The target was a type II toxin-antitoxin system VapC family toxin from Deinococcus.

Target sequence: MSNLVIVDSDVWSEGFRKVQGEPTPHLLMLRQLVTEGRVQMLGCIRQEVLQGLKSAATFERIRDQLQAFPDVALTERDYERAAKFFNLCRSKGIQGSSTDFLICASSVSYGLPVLTKDKDFDLYAQHLPLQLVKV

Starting binder sequence: MSEKRLKKKIKALEYLLAKENGYKEASFRADKDRNRVIIIFFKDNYINIKLIKFKDEEELEEFLEKMIEIGEKALKELEQ

In silico complex, binder last:
Amino acid sequence: MSNLVIVDSDVWSEGFRKVQGEPTPHLLMLRQLVTEGRVQMLGCIRQEVLQGLKSAATFERIRDQLQAFPDVALTERDYERAAKFFNLCRSKGIQGSSTDFLICASSVSYGLPVLTKDKDFDLYAQHLPLQLVKV
Amino acid sequence: MSEKRLKKKIKALEYLLAKENGYKEASFRADKDRNRVIIIFFKDNYINIKLIKFKDEEELEEFLEKMIEIGEKALKELEQ
Repeated sequence: MSNLVIVDSDVWSEGFRKVQGEPTPHLLMLRQLVTEGRVQMLGCIRQEVLQGLKSAATFERIRDQLQAFPDVALTERDYERAAKFFNLCRSKGIQGSSTDFLICASSVSYGLPVLTKDKDFDLYAQHLPLQLVKV
Repeated sequence: MSEKRLKKKIKALEYLLAKENGYKEASFRADKDRNRVIIIFFKDNYINIKLIKFKDEEELEEFLEKMIEIGEKALKELEQ
């Protein structure tokens, strides 16, 4: 049984910012997961982290760090599942991004929980067989 | 007992790595399947990840032996 965790981009972005203050419980969990080798990266999360960076130098620096965490490949079925999840949630009045539902589909397909700061995932979990890390 | 001592050597190595590089904490992990070492540095809410790639398993093993020796030396100093 895998003990890997999918970590959403908002947690990664907190860990890469040089800001003053106490780390959130989410960042503390990320620190534990990276120490234990329990991070599962997804291509869409990698993209979301990197596309938010404005300078080429920062992009390269963060990209090099993220190379420590290989992606898992998604299949045609995974993308179809993401679309089904998107449509299901929309039918319940819950809007989310395409990336959110790729994360949900990946979580379900591989049986991996998601660590995220985004409260919208609580809403998704009401209708999807999604597991969330409690911090 | 050998496994317990190894964990202590790694913890001592991690302490030394953090101090020498100006961080509060460090984590040292080998990814033998990919012939890589991953060092994660922590300071407050900032993380910095250093990835070291090796050509083959032999180079990785040589590096790990050297790091364990450094950890043993650091551990003996902490035990003083």

All structures and binding changes described here were predicted by computer, not measured in the lab.

The first step tried R29->Q + I38->Y + L51->I, and predicted binding was impaired. Binder position 29 traded contact with target G37 for a hydrogen bond to the backbone of target V34. The new Y38 and I51 stayed against target A68, but binder R36 lost its hydrogen bond to the target's Q67 backbone. No single replacement could be blamed, and the starting design was retained.

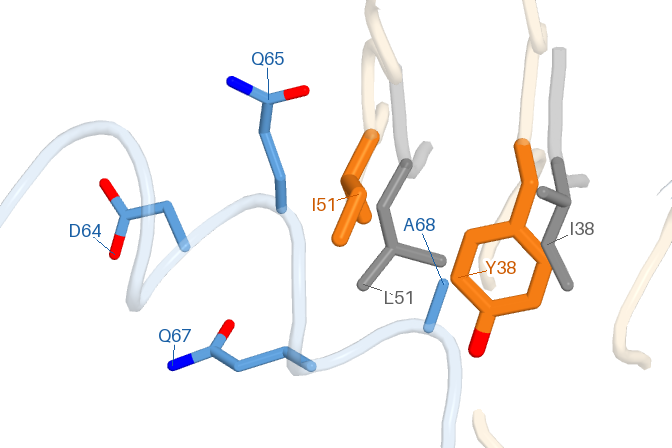
L51->I and I38->Y near target Q65, Q67 and A68, with old side chains gray, new ones orange and target residues blue. These views use one predicted model apiece and draw its polar contacts as dashes; the text counts only contacts that most of the models share.

For F42->W + I49->T + K53->L, computed affinity declined sharply from the starting design. On the binder's second strand, W42 reached target L27 but left V34. On the third, T49 added hydrogen bonds with target Q65, while L53 gave up the lysine's bond to target Q67. The added bonds did not rescue the combination, which was dropped.

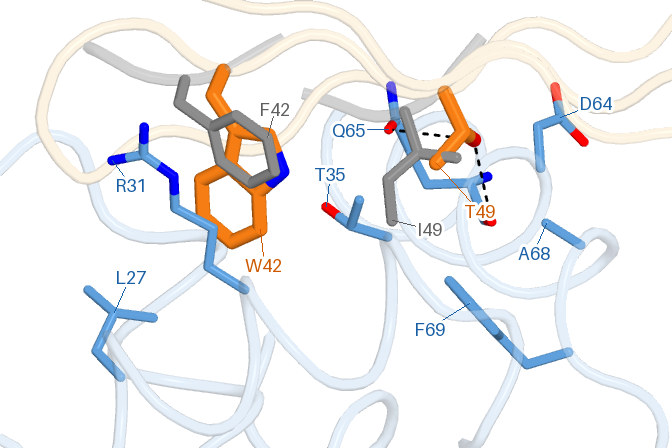
I49->T and F42->W with target L27, R31, Q65 and F69.

S27->Y was flagged as probably neutral for affinity and was not kept. Like the serine, this first-strand tyrosine lay against target T35, which binder F42 now also touched. The extra bulk apparently had little to offer there.

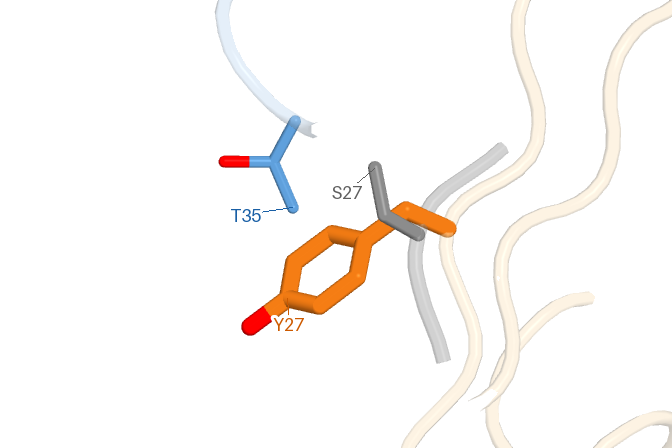
S27->Y beside target T35.

With I49->Y, predicted engagement of the target fell far below that of the starting design. The isoleucine had rested against target Q65 and F69, with its backbone hydrogen-bonded to Q65. The discarded tyrosine variant could not be placed reliably, so its contacts were unknown. A large ring with a hydroxyl may not fit where a compact, nonpolar side chain did.

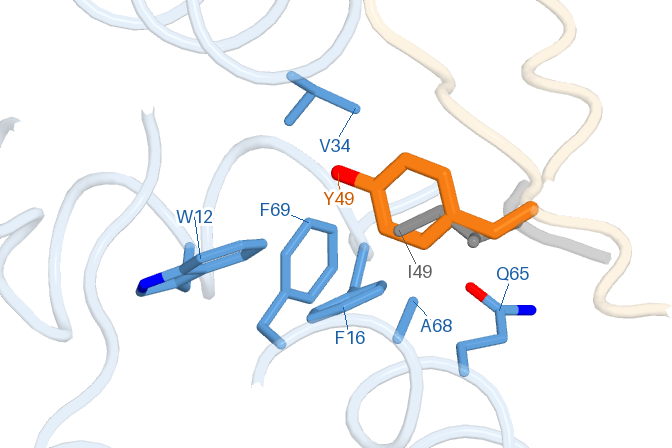
I49->Y among target W12, F16, V34, Q65 and F69.

Binding-wise, Y46->S was predicted to change little. The third-strand tyrosine had leaned on target F16 and K18, whereas serine only grazed target G15 and R17. Binder N45 gained a hydrogen bond to the target's G21 backbone. The ring seemed dispensable, but the replacement was not adopted.

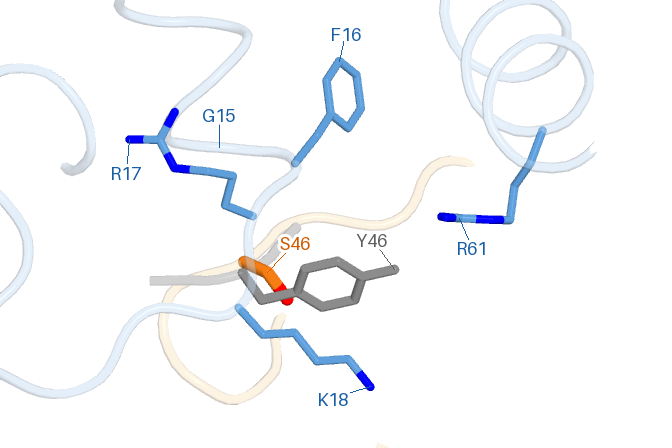
Y46->S near target G15, F16, R17 and K18.

F42->Q brought a decline in modelled affinity and was set aside. Glutamine hydrogen-bonded to target R31 but lost the phenylalanine's contact with target V34. An arginine has a nonpolar stem as well as a charged tip, and covering that stem and its neighbours may have mattered more than adding a polar bond.

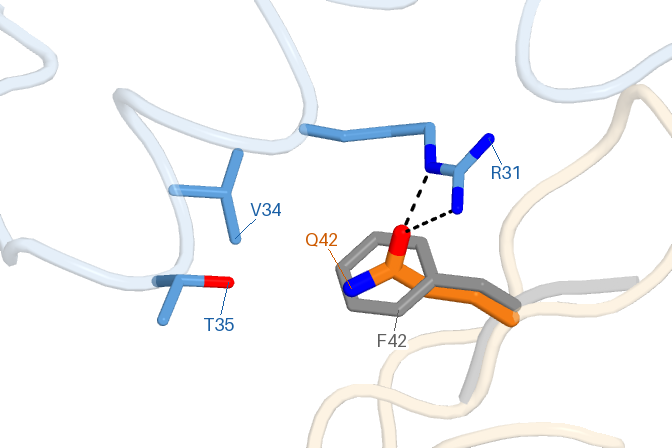
F42->Q with target R31, V34 and T35.

I40->T was flagged for a predicted affinity gain and became the best design so far. This second-strand position touched target V34 both before and after, and binder K53 actually lost its hydrogen bond to target Q67. The contacts did not explain the gain, although a more polar residue may have suited the spot.

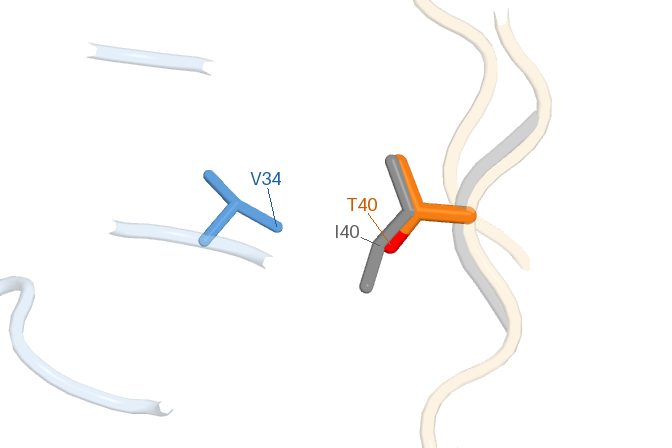
I40->T against target V34.

Under R36->Q + F42->E + I47->L, computed target engagement dropped steeply, so the T40 design stood. Binder Q36 lost the arginine's hydrogen bonds to the backbone of target Q67 and A68, and binder I38 left A68. The new L47 kept the backbone bond to target G15 and added contact with target L30. Binder E42 lay against target R31 without a salt bridge. Its charge was a plausible culprit, but was not tested separately.

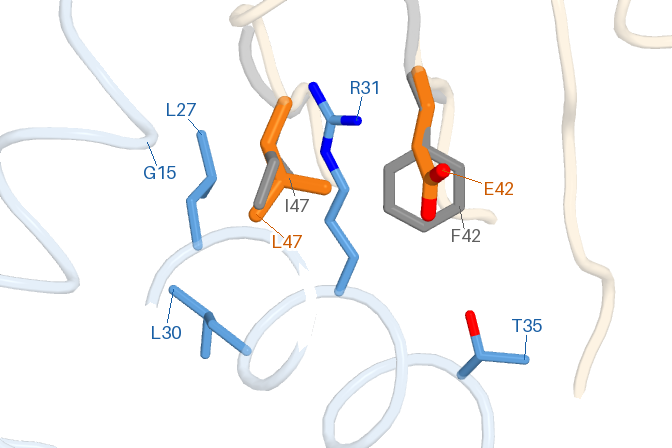
I47->L and F42->E with target G15, L30 and R31.

The L51->F variant was expected to bind about as well as the best design so far and was not carried forward. Both third-strand side chains touched target Q67 and A68, though binder I38 lost contact with A68. The position appeared to tolerate a ring without profiting from it.

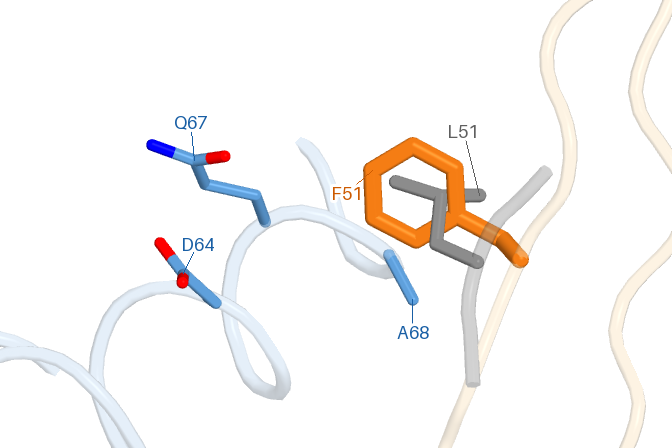
L51->F beside target Q67 and A68.

For R29->H + F42->M + E58->K, predicted affinity declined heavily, and the set was dropped. Binder H29 still met target G37, M42 still met target R31, and position 58, on the binder's second helix, had no lasting target contact in either form. Binder S27 even gained a hydrogen bond to target T35. These contacts left the loss unexplained.

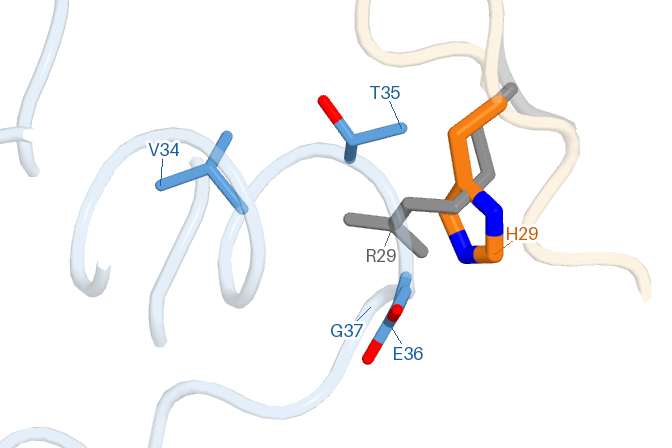
R29->H near target V34, T35 and G37.

D44->W was flagged as having little predicted effect on affinity. In this binder loop, aspartate had only skimmed target P23 and R31. Tryptophan settled against target Q20, and its backbone hydrogen-bonded to R31. The new contacts apparently counted for little, and the aspartate stayed.

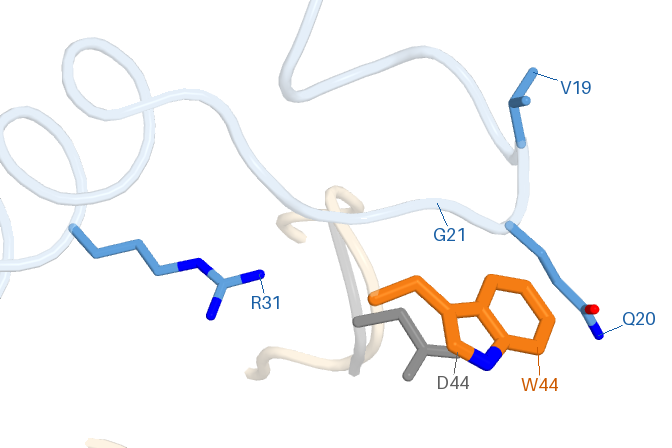
D44->W with target Q20 and R31.

With R36->Q + F42->M + L51->V, modelled engagement was comparable to the best design so far, which remained in place. Binder Q36 again lost the bonds to the target backbone, V51 kept target A68 but not Q67, and M42 stayed on target R31. Binder N48 gained a hydrogen bond to target Q65. Unless something compensated, neither R36->Q nor F42->M alone was likely to have caused the earlier large losses.

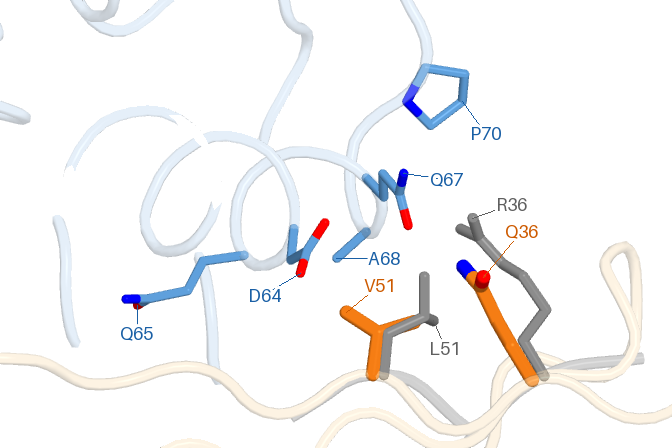
L51->V and R36->Q near target Q67, A68 and P70.

Binding-wise, F42->D was predicted to be impaired, and it was not kept. Aspartate formed a salt bridge with target R31, which the phenylalanine had simply rested against. Together with the glutamine and methionine results, this suggested a preference for nonpolar surface at binder position 42. Charged groups must shed water to pair up, and a salt bridge does not always repay that cost.

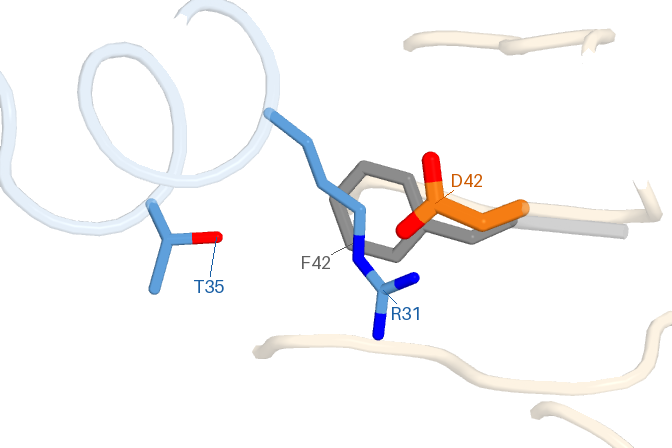
F42->D with target R31 and T35.

T40->Q improved computed affinity and became the best design so far. Threonine had touched only target V34. The longer glutamine kept that contact, lay along target R31, and hydrogen-bonded to both the R31 backbone and target T35. Binder S27 and N48 also gained bonds, to target T35 and Q65 respectively. Glutamine probably worked because its stem covered nonpolar surface while its amide reached polar partners.

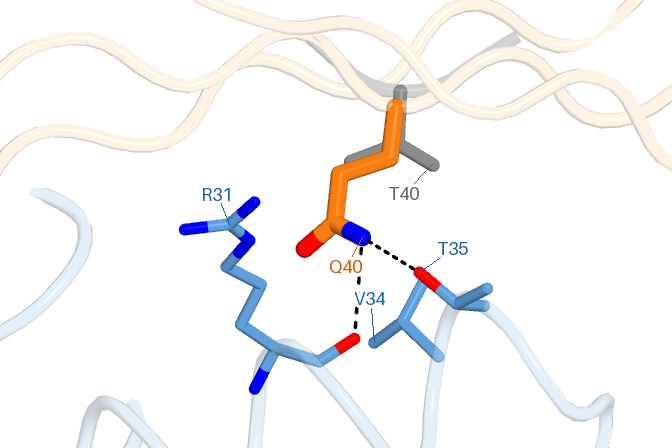
T40->Q with target R31, V34 and T35.

N48->F was flagged as leaving predicted affinity about the same. On the binder's third strand, a hydrogen bond to target Q65 gave way to a ring lying against that residue. The exchange seemed roughly even, and the Q40 design continued unaltered.

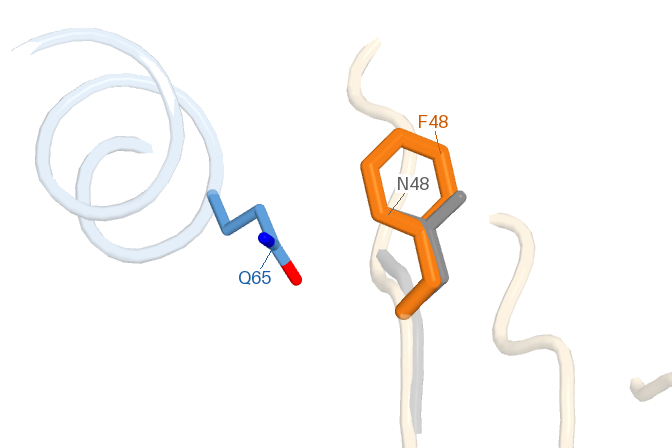
N48->F beside target Q65.

After K9->I, computed target engagement was similar to that of the best design so far. Neither side chain, on the binder's first helix, made a persistent contact with the target, which probably explained the indifference. The lysine was retained.

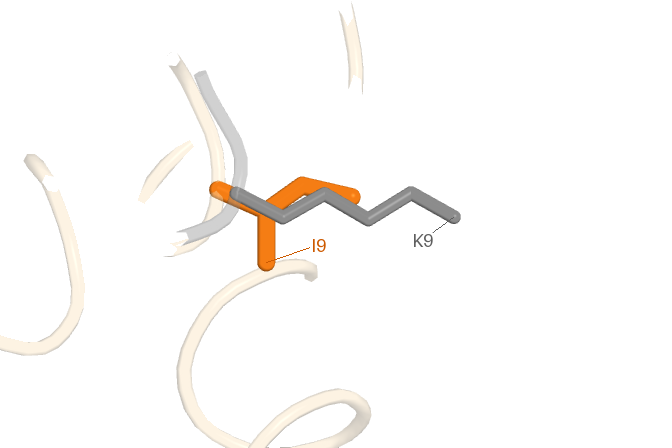
K9->I, with no target residue close enough to be drawn.

The N45->A + N48->F + L51->P variant was predicted to bind better, and all three replacements were kept. In the binder loop, the asparagine's hydrogen bond to the target's V19 backbone gave way to a backbone-to-backbone bond between A45 and target G21, while contact with target P23 persisted. Binder F48 lay against target Q65, and P51 touched target A68 but no longer Q67. Elsewhere, binder F42 gained target L28, binder Y46 gained target R17, and binder I49 exchanged packing against target Q65 for V34. The binder may have seated itself differently. N48->F had been neutral alone, but the credit could not be assigned within the set.

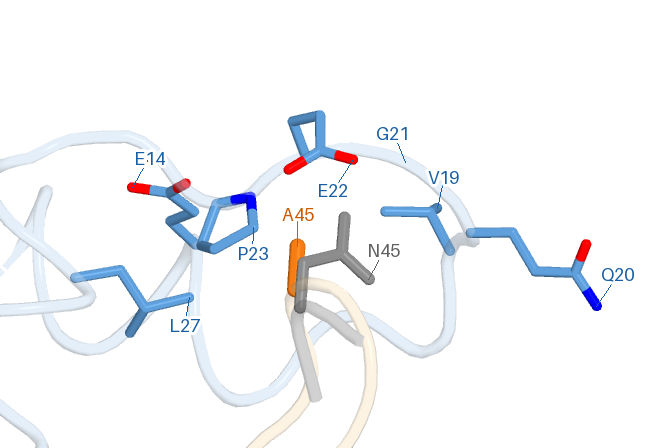
N45->A near target V19, G21 and P23.

That design was the best overall. It differed from the start by I40->Q + N45->A + N48->F + L51->P, and was predicted to bind far better, with a confidently modelled interface.

Final binder sequence: MSEKRLKKKIKALEYLLAKENGYKEASFRADKDRNRVIIQFFKDAYIFIKPIKFKDEEELEEFLEKMIEIGEKALKELEQ

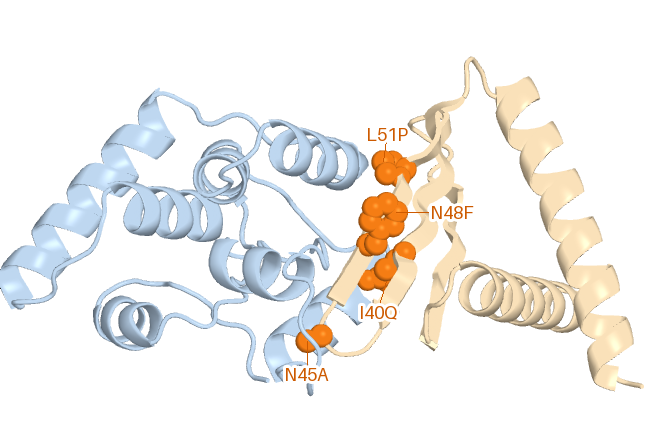
The whole final complex, with the target pale blue, the binder pale orange and side chains that differ from the start as orange spheres.

For this target, the predictions favored a binder sheet lying across the helical residues around R31, V34 and T35 and those from Q65 to A68, with backbone hydrogen bonds to target G15, G21 and Q65. The clearest side-chain preferences were at binder positions 40, 42 and 49. Position 40 did best with glutamine, long and polar enough to reach target T35 and the R31 backbone. Position 42 favored a nonpolar residue over target R31, with phenylalanine retained and methionine tolerated in one combination. Position 49 favored its compact isoleucine against target V34 and F69.

Binder A45, F48 and P51 were supported as a set, and the salt bridge from binder E25 to target R31 was present at both start and finish but never tested. Extra bulk at binder positions 27, 44 and 51 brought no predicted benefit. The predictions argued against glutamine or an acid at position 42, against tyrosine at 49, and against assuming that a new hydrogen bond or salt bridge makes a better design.